# Substitutions in a nanobody against NrdR

The target was the bacterial transcriptional repressor NrdR.

Target sequence: MICPFCGRDHDRVIDSRSSDGGHVVRRRRQCEECSKRFTTYERVEETNRLVVVKRDGTRAPFNRENILKGVQSACGKRAIAEAAKTRLVDEVEEEIHKVYDREVDSRRIGELVASKLRDLDEIAYVRFASEYYQFRNVGDILNQLEELNTRVKDVREQGKLFEDGEAAKRKGR

Starting nanobody, numbered sequentially along the chain: QLQLVESGGGLVQAGGSMRLSCAASRNIGIAEVGWHRQAPGKQRELVAKIIDDDTDYADSVKGRFTISRDNTKNTVYLQMNSLKVEDTAVYYCAAVDMEDWATYWGQGTQVTVSS

The predicted pose of the binder on its target:
Amino acid sequence: MICPFCGRDHDRVIDSRSSDGGHVVRRRRQCEECSKRFTTYERVEETNRLVVVKRDGTRAPFNRENILKGVQSACGKRAIAEAAKTRLVDEVEEEIHKVYDREVDSRRIGELVASKLRDLDEIAYVRFASEYYQFRNVGDILNQLEELNTRVKDVREQGKLFEDGEAAKRKGR
Amino acid sequence: QLQLVESGGGLVQAGGSMRLSCAASRNIGIAEVGWHRQAPGKQRELVAKIIDDDTDYADSVKGRFTISRDNTKNTVYLQMNSLKVEDTAVYYCAAVDMEDWATYWGQGTQVTVSS
Repeated sequence: MICPFCGRDHDRVIDSRSSDGGHVVRRRRQCEECSKRFTTYERVEETNRLVVVKRDGTRAPFNRENILKGVQSACGKRAIAEAAKTRLVDEVEEEIHKVYDREVDSRRIGELVASKLRDLDEIAYVRFASEYYQFRNVGDILNQLEELNTRVKDVREQGKLFEDGEAAKRKGR
Repeated sequence: QLQLVESGGGLVQAGGSMRLSCAASRNIGIAEVGWHRQAPGKQRELVAKIIDDDTDYADSVKGRFTISRDNTKNTVYLQMNSLKVEDTAVYYCAAVDMEDWATYWGQGTQVTVSS
């Protein structure tokens, strides 16, 4: 561990104790270079304990692989790098874990994936949307295509802003 | 909720052919669908998968098995040719549902290859 006093990464643990009901291990460390002592706290990195609430109200484990498979399906006939698909799924997983602690509605996941696919590739978005929204007629398809054309125009106009976070801080536009 | 129903299993002699069907309760036209199998005393293994029109196979079945999809019937097929005794297993259909972000499994169908 990097010593907070000398910056060297050479220490030994001289004492260990459980705390926080066994969820945290407190360790007393001594730097081998400067002999000063410091305390660290260790806890299990939070694993994915999130569950998906299905449309019928039942629950399933949150599984990023299922999201990746859906993104891969939507991108199936598009020249999109695997790294871009993986990055999209990483972003979805990150955003979900920032906002939700125990449960996430499956529709929220679908909305987030749809939004990111729209920005990545419009045709992949239409392929995803046709299955996800269960399009029943040409009118439904045309409405989605019309929204994408409006979004493309708006993105071009917004590209002049340069600052991602500033609009989110302002009330009333 | 997505439901998957396998059919077409049974007894067949080595060297024979058999076709399994997996009928879905709704349209899953681009979703990943896979055939898995579990032989007695072994772990379940992926045999073949289809994502849209793209197919992939386990090495043990390449050239003998063909996965295909008929979206007008919401059905995925596994054509098994040149069957071997070691192909004896319960075969399961699995699909990843983009509405629920969960994997759904069928009940399984027994395939028995006799020497």

All structures and outcomes described here were predicted by computation, and none was measured experimentally.

## 1. E99I

E99I, in the nanobody's CDR3 loop, was predicted to boost binding, and the mutant became the parent sequence. E99 had rested against target R55 and made a backbone hydrogen bond to target S106. Isoleucine lost that bond but kept R55 and reached target Y132 and Q134, suggesting that a nonpolar side chain suited this partly aromatic patch.

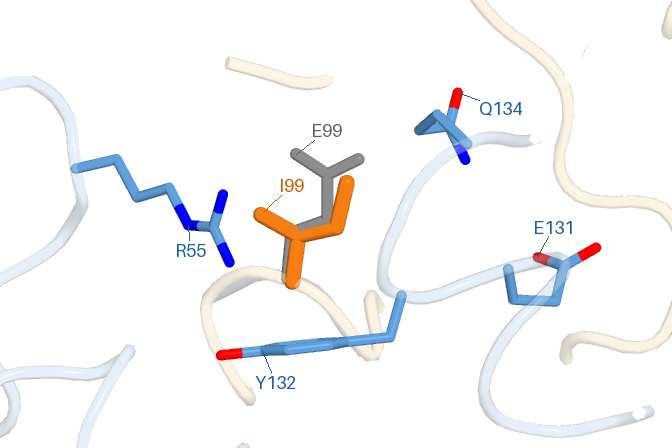
E99I beside target R55, E131, Y132 and Q134, with the old side chain gray, the new one orange and target residues blue. In every panel, a dashed line is a polar contact in that particular model; a bond that most other predictions lack is treated as absent in the text.

## 2. A31R, D100Q, A102S

Combining A31R in CDR1 with D100Q and A102S in CDR3 ranked far worse than the parent sequence. D100 had contacted target K54 and hydrogen-bonded to target S106 and the R55 backbone, while both alanines only grazed the target. The mutant could not be placed reliably, so disrupted bonds at 100 or crowding at 31 remained conjectures.

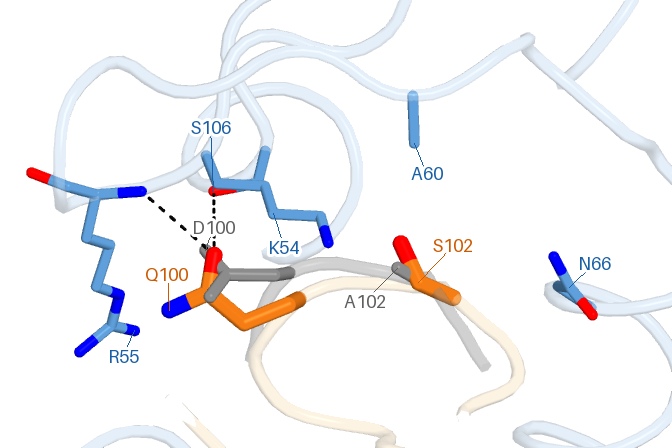
D100Q and A102S with target K54, R55, A60, N66 and S106.

## 3. I51L

I51L in CDR2 was predicted to be tolerated, ranking about the same, and was not kept. Both isomers lay against target S73, which apparently accepted either shape. Binder Y104 lost its packing against target K54 at no evident cost.

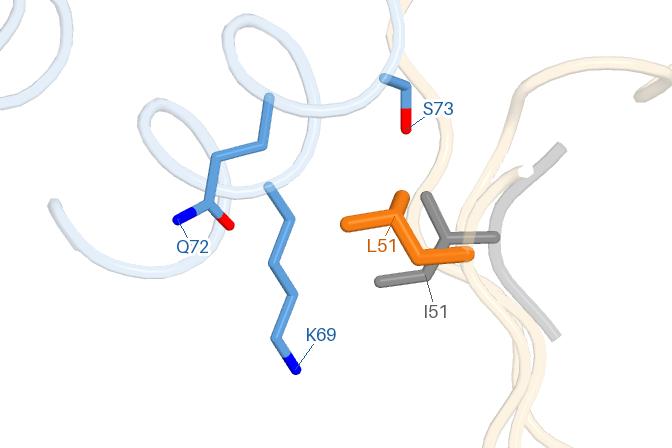
I51L with target K69, Q72 and S73.

## 4. V96Q, M98F, W101I

The CDR3 substitutions V96Q, M98F and W101I were together predicted to be severely damaging. V96 had contacted target N66 and K69, and M98 target G70, F128 and E131. W101 had nestled among target I67, S106, I109, G110, V113 and F128. Isoleucine may have underfilled that largely hydrophobic pocket, but no dependable complex emerged and the three effects could not be separated.

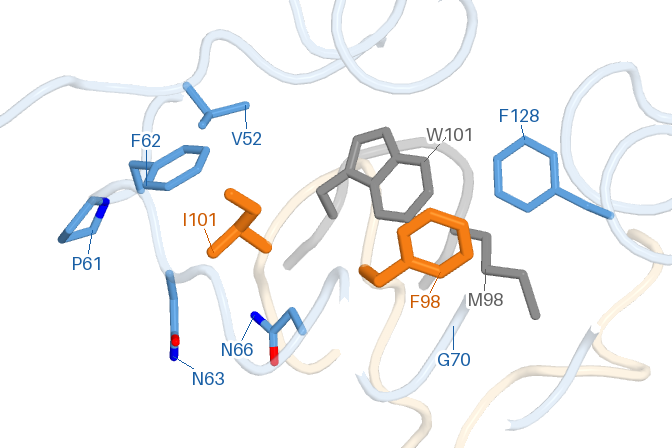
W101I and M98F with target residues including V52, F62, N66, G70 and F128.

## 5. D52V, I99L, D100L

The predicted effect of D52V in CDR2 with I99L and D100L in CDR3 was strongly negative. Nonpolar side chains could reproduce neither the salt bridge from D52 to target R127 nor the hydrogen bonds from D100 to target R55 and S106. Those losses were a plausible cause, although the mutant's position was too uncertain to assign new contacts.

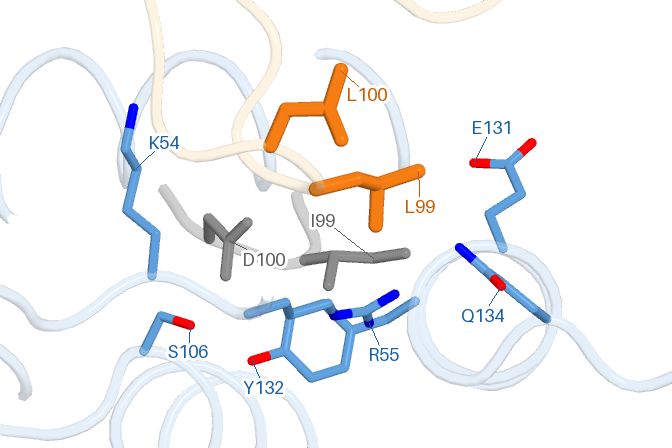
I99L and D100L with target K54, R55, S106, E131, Y132 and Q134.

## 6. R26S, I99N, A102M

A mutant carrying R26S in CDR1 with I99N and A102M in CDR3 ranked better and became the parent sequence. M102 settled against target K54 and A60, which alanine had only brushed. N99 kept just faint contacts, and S26 lost arginine's slight touch on target Q134.

Elsewhere, binder I28, A31 and I51 gained contacts with target Q134, K69 and Q72, respectively, while binder I30 lost contacts with target S73 and E131. Methionine's reach may have helped, but no substitution was tested alone.

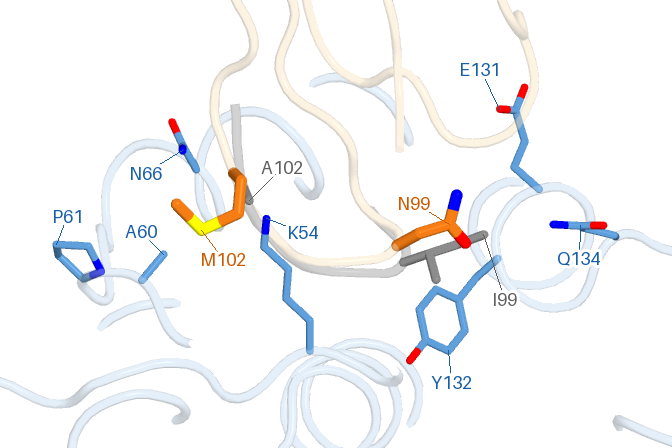
I99N and A102M with target residues including K54, A60, Y132 and Q134.

## 7. I51L, N99I, M102A

I51L with the reversions N99I and M102A was predicted to diminish binding, and the parent sequence stood. L51 kept the contacts with target Q72 and S73. I99 regained target R55 and Y132, but A102 gave up the close fit against target K54 and A60. In CDR1, I30 recovered contacts while G29 lost its backbone hydrogen bond to target E131 and A31 left target K69. The losses may have outweighed the gains.

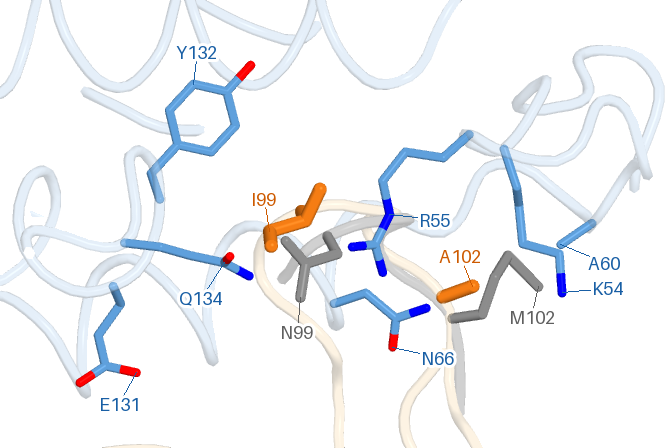
N99I and M102A with target residues including K54, R55, A60 and Y132.

## 8. D52I, D53I, T103A

D52I and D53I in CDR2, together with T103A in CDR3, ranked far worse. Both aspartates had formed salt bridges with target K77, and D52 also with target R127. I52 instead lay against target S73, A74, R127 and E131, and I53 against R127. A103 lost threonine's hydrogen bond to target N66, and binder E32 lost its salt bridge to target K69. New packing seemingly could not replace charge pairing on this basic surface.

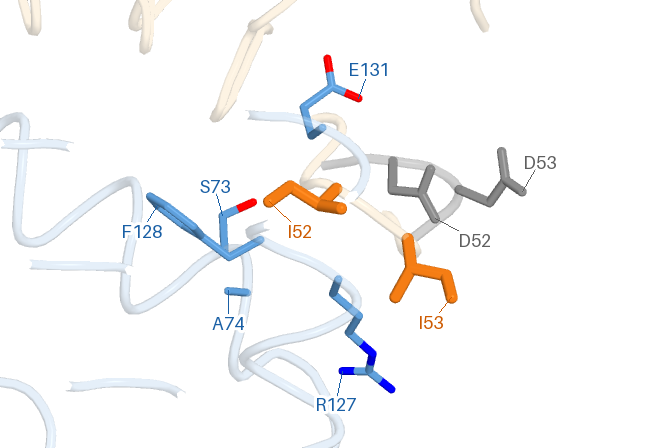
D52I and D53I with target S73, A74, R127, F128 and E131, the old binder superimposed on the new pose.

## 9. W101Y

On its own, W101Y in CDR3 was predicted to diminish binding sharply. Tryptophan had occupied the pocket lined by target I67, I109, V113 and F128 while hydrogen-bonding to the backbone of target S106. No trustworthy placement was found with tyrosine. An aromatic ring alone was evidently insufficient, probably because the pocket suited the indole's size and the position of its NH.

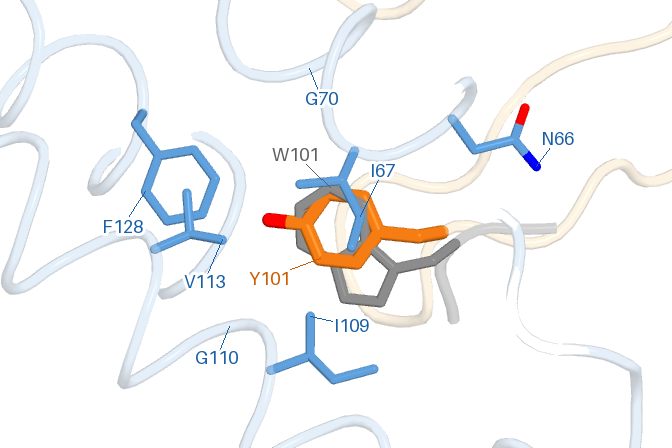
W101Y with target N66, I67, G70, I109, G110, V113 and F128.

## 10. I51L, D52N, N99F

Together, I51L, D52N and N99F had a large negative predicted effect. N52 hydrogen-bonded to target R127 but lacked aspartate's salt bridges to it and to target K77. L51 kept its contacts, F99 gained packing against target R55 and Y132, and CDR1 contacts shifted. Because asparagine preserves aspartate's shape, the missing charge was a reasonable suspect, though it was not isolated.

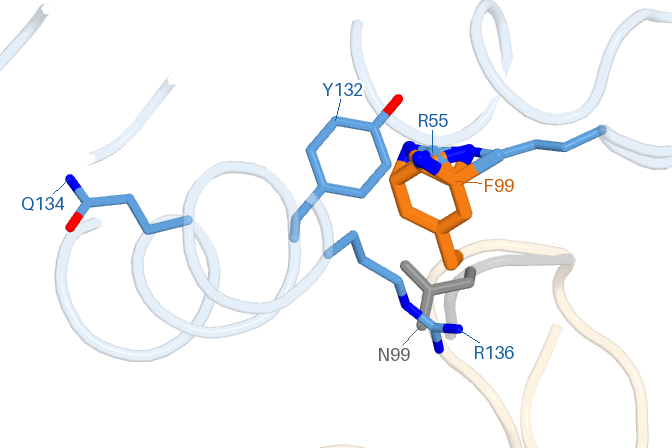
N99F with target R55, Y132, Q134 and R136.

## 11. V96I

The single CDR3 substitution V96I ranked worse. Isoleucine contacted target N66 and K69 as valine had, but binder K49 now sat close to target K69. The extra methyl group may have nudged the interface enough to bring these positive charges together.

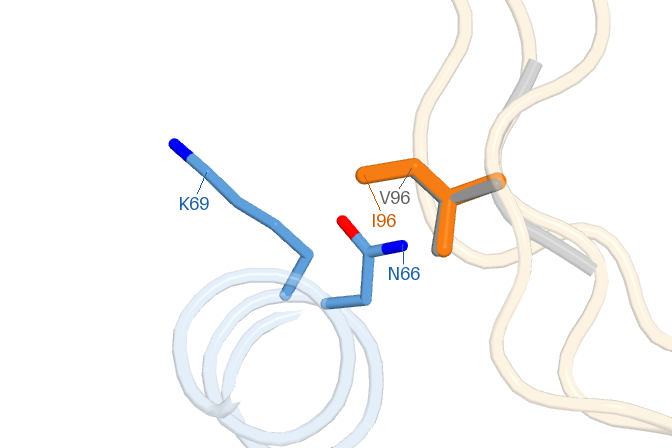
V96I with target N66 and K69.

## 12. I28S, N99I, M102A

I28S in CDR1, combined with N99I and M102A, was predicted to be advantageous, and this mutant became the parent sequence. S28 only skimmed target E131 and Q134, where isoleucine had packed, and A102 loosened from target K54 and A60. In return, I99 contacted target R55 and Y132, binder M98 reached target E131, and binder D100 regained hydrogen bonds to target S106 and the R55 backbone.

Mutant 7 had made the same reversions with I51L and ranked worse. Since I51L had been neutral in an earlier background, the comparison pointed toward I28S, whose smaller side chain perhaps let CDR3 settle better.

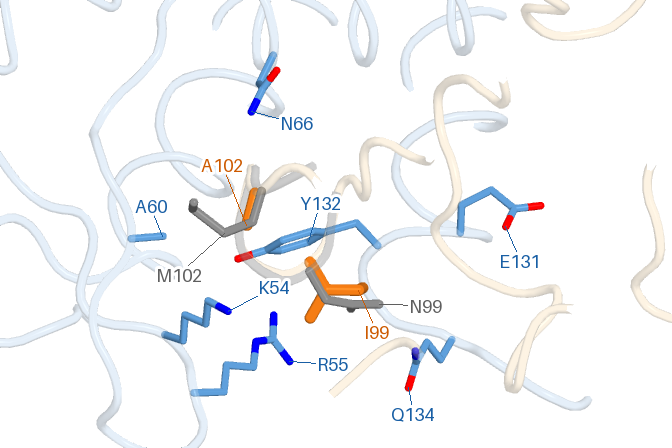
N99I and M102A with target K54, R55, A60, N66, E131, Y132 and Q134.

## 13. G29N, E32Q, D52M

G29N and E32Q in CDR1, with D52M in CDR2, were predicted to be highly damaging. N29 lost glycine's backbone hydrogen bond to target E131, and Q32 touched target K69 without a salt bridge. M52 lay against target S73 and G76, no longer pairing with K77 or R127. Binder D97 and D100 gained salt bridges to target R55, which apparently did not compensate.

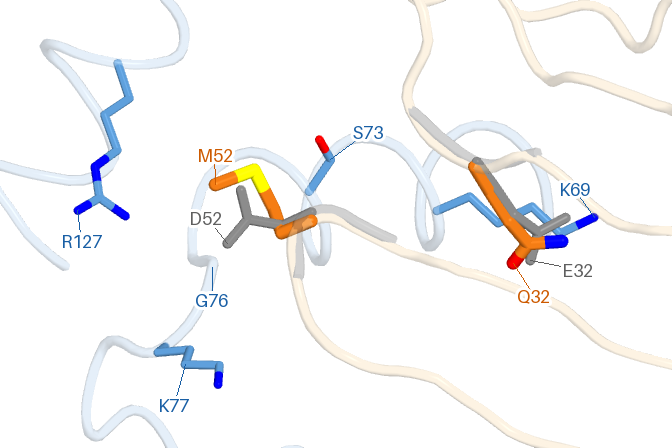
D52M and E32Q with target K69, S73, G76, K77 and R127.

## 14. M98V, D100E, W101S

With M98V, D100E and W101S in CDR3, the mutant ranked far worse. Its arrangement on the target could not be predicted with confidence. Serine probably left the tryptophan pocket empty, consistent with the sensitivity seen in mutant 9. Shortening M98 beside target F128 or lengthening D100 beside target S106 could also have contributed.

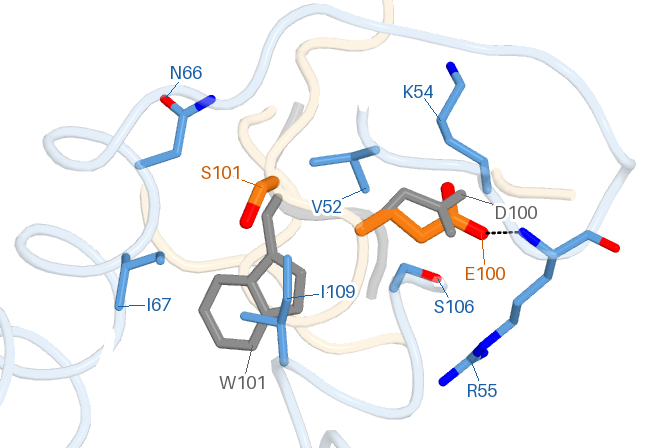
W101S and D100E with target V52, K54, R55, N66, I67, S106 and I109.

## 15. G29K, D52Q, Y104D

The predicted effect of G29K, D52Q and Y104D, one in each CDR, was negative. K29 contacted target E131 and Q134 but lost the backbone hydrogen bond. Q52 exchanged the salt bridges to target K77 and R127 for a hydrogen bond to the backbone of target S73. D104 replaced tyrosine's hydrogen bond to target K54 with a salt bridge, which may have made this decline milder than in other mutants lacking D52.

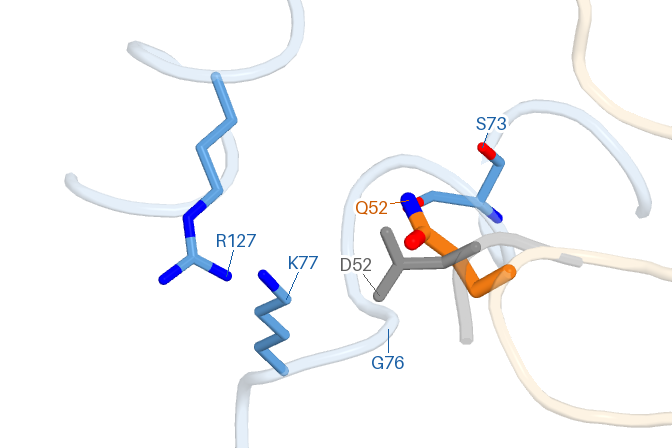
D52Q with target S73, G76, K77 and R127.

## Final design and what the predictions favored

Mutant 12 was the best design overall and ranked far better than the start, with a confidently predicted interface. Its net substitutions were R26S, I28S and E99I.

Final sequence: QLQLVESGGGLVQAGGSMRLSCAASSNSGIAEVGWHRQAPGKQRELVAKIIDDDTDYADSVKGRFTISRDNTKNTVYLQMNSLKVEDTAVYYCAAVDMIDWATYWGQGTQVTVSS

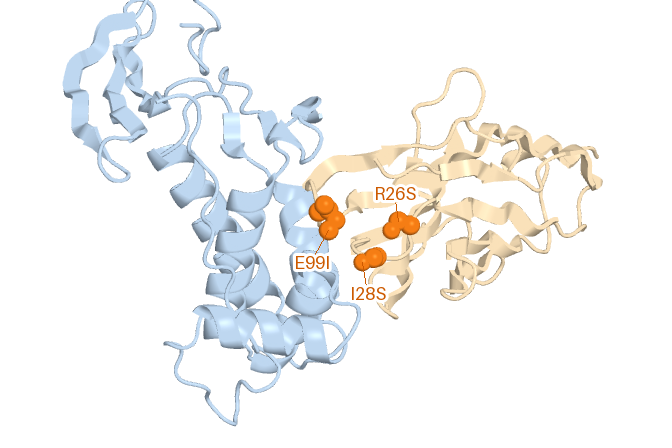
The final complex, with the target pale blue, the binder pale orange and side chains that differ from the start as orange spheres.

The predictions favored a binder with tryptophan at 101, filling the hydrophobic pocket between target helices. Around it they favored the compact valine at 96 and isoleucine over glutamate at 99. M98 supplied further nonpolar contact, while D100, T103 and Y104 supplied hydrogen bonds, although these four were only changed in combinations.

They also favored acidic binder residues facing the target's basic ones: E32 opposite K69, D52 opposite K77 and R127, and D53 opposite K77. Every mutant that removed D52 ranked lower, always with other substitutions present. Binder position 51 accepted isoleucine or leucine, and the best design had small residues at 26, 28 and 29. The changes to avoid, by these predictions, were shrinking W101, enlarging V96, and replacing the charge-paired acidic residues with neutral ones, even where that offered new packing.